# Varying a minibinder against a DUF5666 domain-containing protein

The target is a DUF5666 domain-containing protein from Hyphomicrobiales.

Target sequence: MPAINGTVTRYTLTPRGDVDGLILTDGTEVHFPPHLSTQLVYAVRPSDAVTVRGLKALSVPLVAAVSITNDRSGQTVTDNGPGFGPGPKGPREAGQPMTVQGRVQMALHGPRGDVNGVLIEDGTILRLPPPEAERFVALLAPGQAVTAQGDAITTPMGRVLDVQSIGPSPTQLSFIQRPPGKKGPRP

Starting binder, a 69-residue minibinder: GEEIEMDYDEFAELLGIEFEFEDGDYDFNPYYYDNPYDYDYDYDYNRLVVRPRDGRFYVTIYRVPYYYR

Modelled complex:
């Protein structure tokens, strides 16, 4: 299995605030299962040198990680497949209403390589459904000025905005269309 | 699960993305957060065991039981 070496700049987050990966100094996005968020954060932190083993995407700078090793400590987190990891996700936590303004640093991707977010210059992650990210693709290009409103979650691992509206300025916002959600968590 | 034989195009369609592969055995879960902007617990997680061999892909799909989600 191919290995990628790099230095971690930051975590990436799901809209619920779980860590679902890393960004490396060369801009590579490393994906890891969010149900292993706690294990990843324990083993790997920003500025750490890591060895990532997994599958490299052909068309985007993305690695679907099977394992991540901290090169200094030797600690390794591994995706062990079915029956491993924490139990079901909890109820959706309430975010705090927030408006974020800034310039786009880079696109972020879902597991199928579609854009589902961006990293903003201040370190904030914006997340939105892939069809809406495609609708706003020009606004989400690196260097573009963006304003977004939504519910934000801030943790020691970073800040993520679950986008409800987005546009080039505070006076030019468009609402995000969302697929209908399902009912709350199951037992 | 049962092993399914497919070509590269079928496998890329299954994943929704093209990855670099070498012959070998791969164990990964491309569906851990199949809807990262939707926190509903209805979706199954899947694990794939993939054996690329001479341009063909032998894939076993495991579904994670919902009580572990």
């Amino acid at each position: 299995m191919p290995a990628i070496n790099g230095t971690v700049t930051r975590y990436t987050l799901t809209p619920r605030g779980d860590v679902d990966g890393l960004i490396l100094t060369d801009g590579t996005e490393v994906h890891f299962p969010p149900h292993l968020s706690t294990q990843l954060v324990y083993a790997v932190r920003p500025s750490d040198a890591v060895t990532v083993r997994g599958l490299k995407a052909l068309s985007v700078p993305l690695v679907a990680a099977v394992s991540i090793t901290n090169d200094r400590s030797g600690q390794t987190v591994t995706d062990n497949g079915p029956g491993f990891g924490p139990g079901p996700k909890g109820p959706r936590e309430a975010g705090q209403p927030m408006t974020v303004q800034g310039r786009v640093q880079m696109a972020l991707h879902g597991p199928r390589g579609d854009v589902n977010g961006v990293l903003i210059e201040d370190g904030t992650i914006l997340r939105l459904p892939p069809p809406e990210a495609e609708r706003f693709v020009a606004l989400l290009a690196p260097g573009q000025a963006v304003t977004a409103q939504g519910d934000a979650i801030t943790t020691p691992m970073g800040r993520v905005l679950d986008v409800q509206s987005i546009g080039p300025s505070p006076t030019q916002l468009s609402f995000i269309q969302r697929p209908p959600g399902k009912k709350g968590p199951r037992p | 699960g049962e092993e399914i034989e497919m070509d590269y195009d079928e496998f890329a369609e299954l994943l929704g993305i093209e990855f670099e592969f070498e012959d070998g055995d791969y164990d990964f879960n491309p569906y851990y957060y199949d809807n990262p902007y939707d926190y509903d617990y209805d979706y199954d997680y899947n694990r794939l065991v993939v054996r690329p061999r001479d341009g063909r892909f032998y894939v076993t799909i495991y579904r994670v039981p919902y009580y572990y989600r």

Every structure and binding outcome here was computed, and none was measured in an experiment.

## 1. F21M, Y26H and Y67L

Against the running best, the starting design, F21M with Y26H and Y67L likely lost heavily on binding. The binder's loop residue F21 had rested on target L55, strand residue Y26 on target M1, and loop residue Y67 had grazed target P88. With all three rings replaced, the binder could not be placed reliably, and no single change could be blamed.

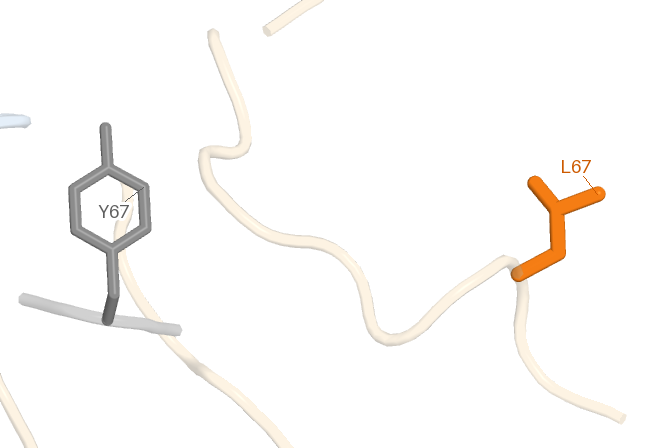
Y67L laid onto the earlier pose, with the old side chain gray and the new one orange; target residues, blue in close-ups, are too distant to appear. The close-ups each come from a single predicted structure, whose polar contacts are dashed; the discussion ignores those that don't recur across predictions.

## 2. F21K

The F21K variant lost much of its predicted affinity and had no dependable binding position. Phenylalanine had offered target L55 a broad, nonpolar face, whereas lysine is flexible and charged. Methionine had also featured in a large loss here, so the ring itself may have mattered.

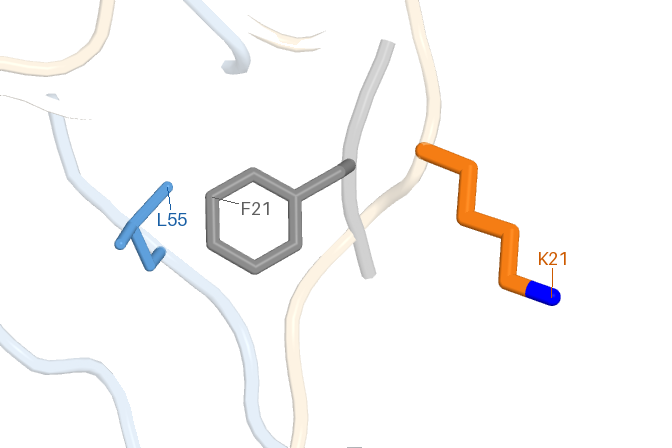
F21K laid onto the earlier pose, with target L55.

## 3. L14A, Y31I and Y39F

The form carrying L14A, Y31I and Y39F was predicted to grip the target less tightly. The backbone of helix residue L14 and strand residue Y31 had both hydrogen-bonded to target R112, while loop residue Y39 lay against target P15 and R16. Isoleucine has no hydroxyl to offer an arginine, but the new placement was too uncertain to show which change hurt.

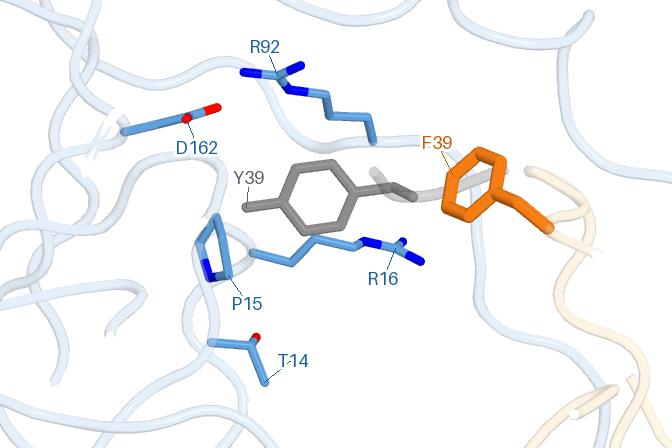
Y39F laid onto the earlier pose, with target T14, P15, R16, R92 and D162.

## 4. L15A

Put simply, L15A left the binder sticking about as before in the prediction. This helix position had hydrogen-bonded to target R112 through its backbone. With alanine, the binder shifted, that bond faded to a glancing contact, and binder Y33 left target P111. Neither contact seemed essential, but the running best stayed unchanged.

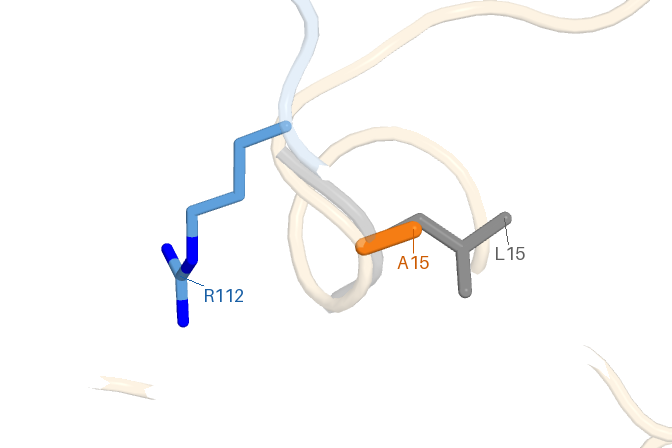
L15A with target R112.

## 5. F19H, Y32L and Y41W

The F19H, Y32L and Y41W mutant looked like a large step backward in predicted binding, with no trustworthy placement. Loop residue F19 had nestled among target L55, K56, A57 and A64, strand residue Y32 against target P33 and H35, and loop residue Y41 against target P185. Polar histidine may have suited F19's largely nonpolar patch poorly, though the changes were not separated.

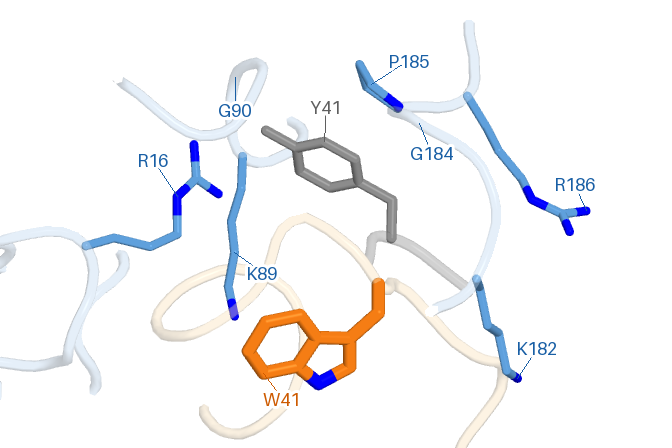
Y41W laid onto the earlier pose, with nearby target residues including R16, K182 and P185.

## 6. E20K

Against the running best, E20K likely lost by a wide margin, and its position on the target was unresolved. Loop residue E20 had formed a backbone-to-backbone hydrogen bond with target K56 and leaned on K56 and L58. Lysine has the same backbone groups, so the likelier problem was a positive charge beside the target's own lysine.

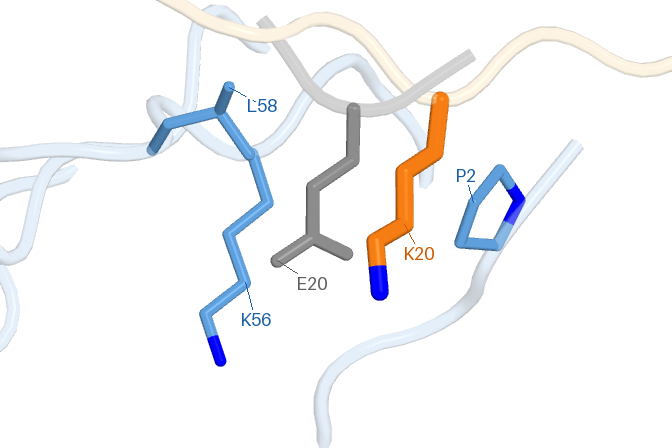
E20K laid onto the earlier pose, with target P2, K56 and L58.

## 7. N29L

The N29L variant roughly kept its predicted affinity. In this strand, asparagine had only brushed target D79, while leucine settled against target G81. As the binder shifted, its E22 reached target P2, Y41 reached target T14, and Y37 traded target L128 for P131. The rearrangement brought no clear benefit and was not kept.

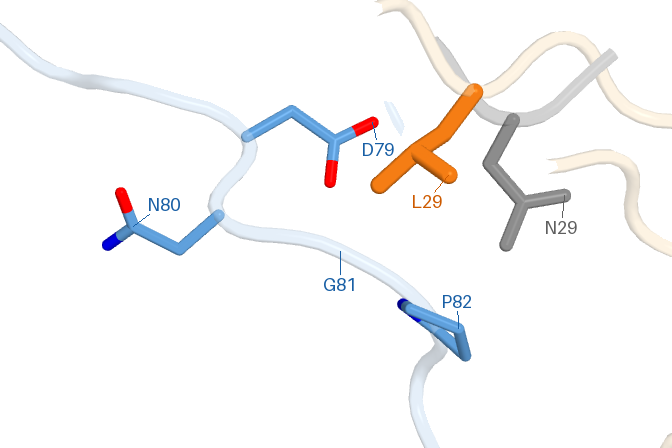
N29L with target D79, N80, G81 and P82.

## 8. E18A, P52V and I61V

The form with E18A, P52V and I61V gripped the target more tightly in the model and became the running best. Like glutamate before it, loop residue A18 touched target L58 and paired with its backbone. Strand positions 52 and 61 had no lasting target contact before or after, and binder I17 lost touch with target A57.

The contacts did not explain the gain. Removing a charge beside a leucine could have helped, as could replacing a proline within a strand, but neither was tested alone. All three changes were carried forward.

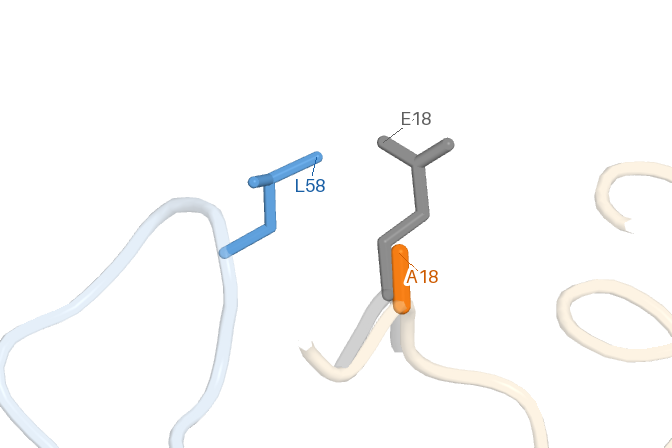
E18A with target L58.

## 9. Y32E, D40E and Y67R

Put simply, Y32E, D40E and Y67R made the binder stick far less tightly in the prediction, leaving its placement uncertain. In the running best, Y32 lay on target P33, loop residue D40 skimmed target K182, and Y67 lay on target G83 and F84. Swapping rings for charged groups plausibly spoiled nonpolar packing, though each change's share was unknown.

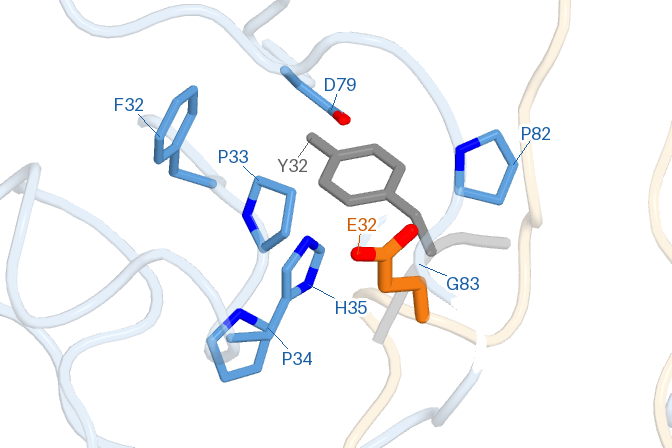
Y32E with nearby target residues including P33, P34 and H35.

## 10. E22P

The E22P mutant looked like a major setback for modelled binding and could not be docked convincingly. Loop residue E22 had no persistent target contact, so no lost contact at that position accounted for this. Proline restricts the backbone and lacks an amide hydrogen, and it may have distorted the neighboring binder stretch, A18 to F21.

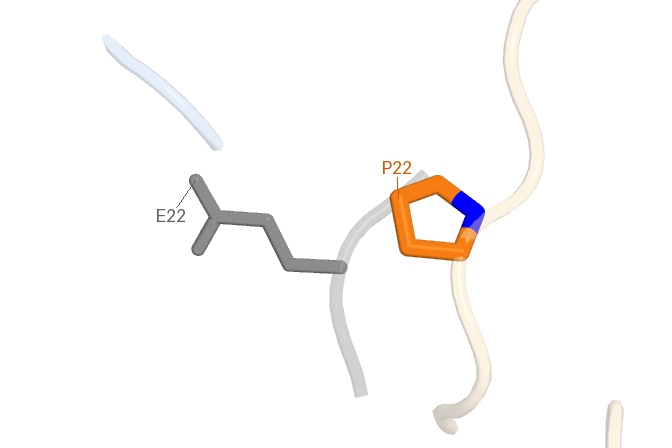
E22P, with no target residue close enough to draw.

## 11. Y39V, Y68L and R69S

Against the running best, Y39V with Y68L and R69S likely lost on binding. Loop positions 39 and 68 made no consistent target contact with either side chain, while shortening R69 removed its contact with target G87. The binder shifted, bringing its I17, Y32 and R47 against target A57, P34 and P82, respectively. New contacts thus did not guarantee a better design, and the cause of the loss stayed unclear.

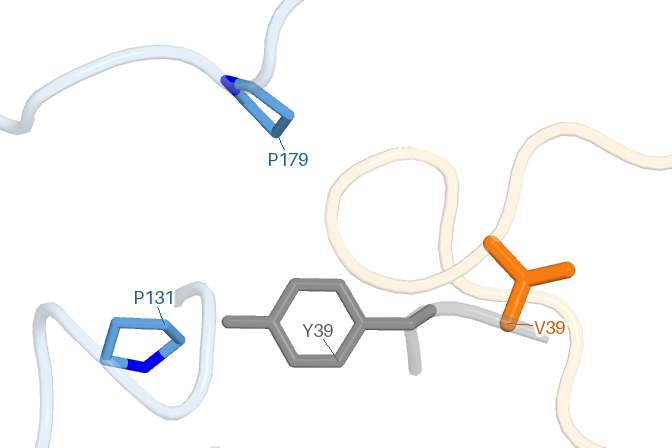
Y39V with target P131 and P179.

## 12. Y33M, N35L and D40Y

The Y33M, N35L and D40Y variant lost predicted affinity and lacked a reliable placement. Strand residue Y33 had lain against target P34 and P111, loop residue N35 had no regular partner, and D40 had just reached target K182. Aromatic rings stack well on prolines, making Y33M a reasonable suspect, though an unproven one.

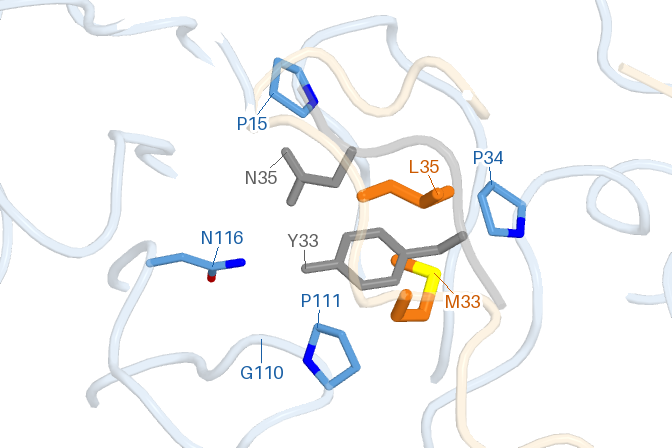
Y33M and N35L with target P15, P34, G110, P111 and N116.

## 13. Y31K

The Y31K form was predicted to grip the target less tightly. Tyrosine had rested against target R112, whereas lysine only grazed target P34. The binder moved, its Y33 leaving target P34 and its Y45 leaving target P82, although I17 regained target A57. A ring can lie flat against arginine; lysine cannot, nor could the isoleucine tried earlier. Charge repulsion may have added to the cost.

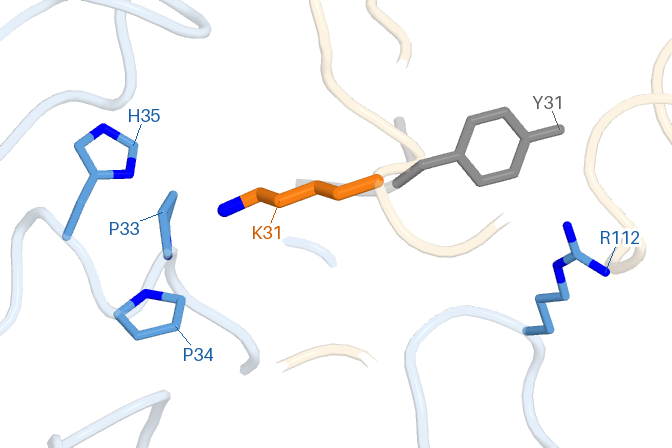
Y31K with target P33, P34, H35 and R112.

## 14. F19K, F28W and D38F

Put simply, F19K, F28W and D38F made the modelled binder stick much less tightly, with no credible position on the target. F19 had covered the patch around target L55 and A64, strand residue F28 also touched L55, and loop residue D38 had brushed target K182. A charge in that patch or a bulkier ring beside it could each have been disruptive.

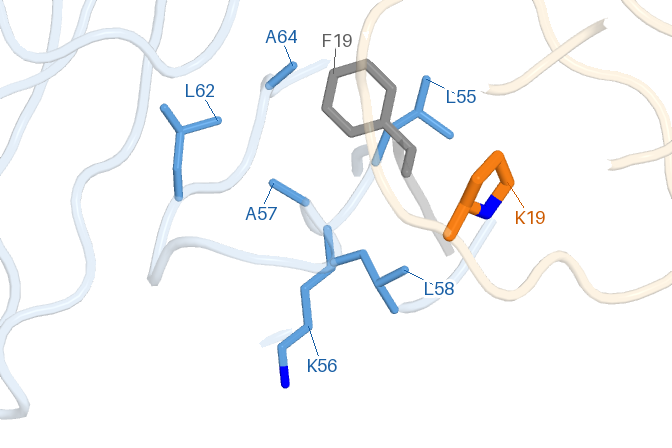
F19K laid onto the earlier pose, with target L55, K56, A57, L58, L62 and A64.

## 15. D44S

The D44S mutant looked like a wash for predicted binding. Neither side chain at this strand position held a target contact. The binder shifted and its D34 formed a salt bridge with target R112, but this yielded no clear advantage, and the change was not kept.

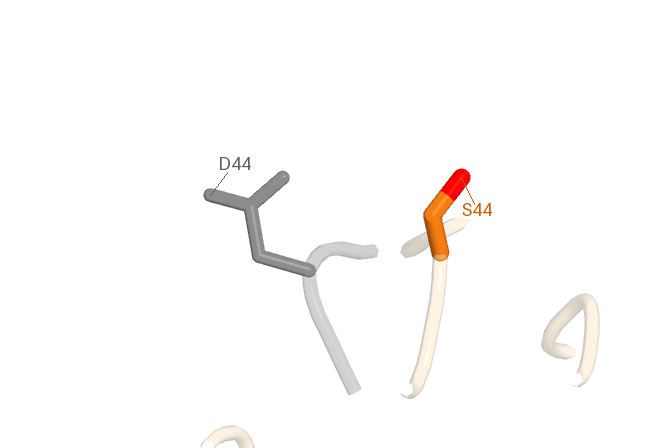
D44S, with the old binder laid onto the new pose and no target residue close enough to draw.

## 16. F19A

Against the running best, F19A likely lost badly on binding and could not be positioned with any certainty. Alanine's methyl group is too small to span target L55, K56, A57 and A64 as phenylalanine had. This change isolated the position and, together with the histidine and lysine variants, suggested a need for a large, nonpolar side chain.

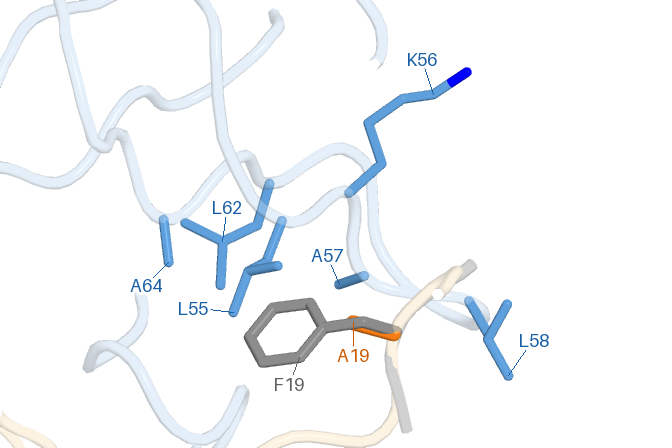
F19A with target L55, K56, A57, L58, L62 and A64.

## 17. P30N

The P30N variant gained a great deal of predicted affinity and became the running best. Neither residue at this strand position kept up a target contact. However, the binder shifted, and neighboring Y31 now lay against target P33 and H35 and hydrogen-bonded to target D79. Binder Y32 gave up target P33, and binder V64 gave up target P82. Removing proline's backbone constraint probably let the strand present Y31 more favorably.

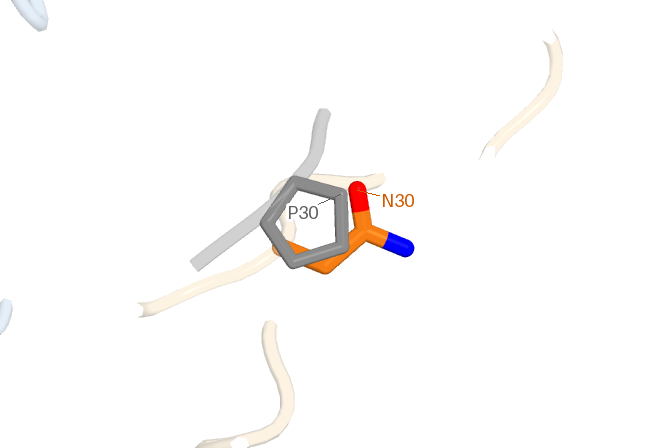
P30N, with no target residue close enough to draw.

## What this target wants from a binder

The best design overall carried E18A, P30N, P52V and I61V. Its interface was modelled with confidence, and its predicted binding was far better than the start's.

Final binder: GEEIEMDYDEFAELLGIAFEFEDGDYDFNNYYYDNPYDYDYDYDYNRLVVRVRDGRFYVTVYRVPYYYR

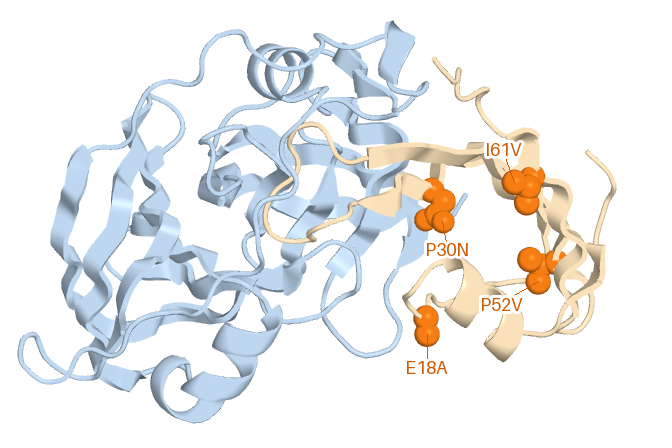
The final complex, with the target pale blue, the binder pale orange and the side chains that differ from the start as orange spheres.

The predictions favor nonpolar rings around target L55, supplied by binder F19, F21, Y26 and F28, with the firmest evidence for F19 and F21. Alongside them, binder A18 and E20 paired with the backbone of target L58 and K56. Alanine sufficed at 18, while glutamate was much preferred to lysine at 20.

They also favor tyrosine at binder position 31, where the ring met target P33, H35 and P82 and the residue joined binder N29 in hydrogen bonding to target D79. Further binder tyrosines covered target prolines: Y33 and Y39 on P111, Y37 on P15 and P129, Y41 on P88, and Y43 and Y45 on P82. Binder Y37 also hydrogen-bonded to target D162 and R178, and binder D40 and D44 formed salt bridges with target R16 and R186. These outer contacts were not tested individually in the final design.

The predictions argue against shrinking F19, putting lysine at binder positions 20, 21 or 31, and having proline at 22 or 30. Those last two positions lacked steady target contacts yet had large effects, so the backbone that presents the contacting residues appears to deserve as much care as the residues themselves.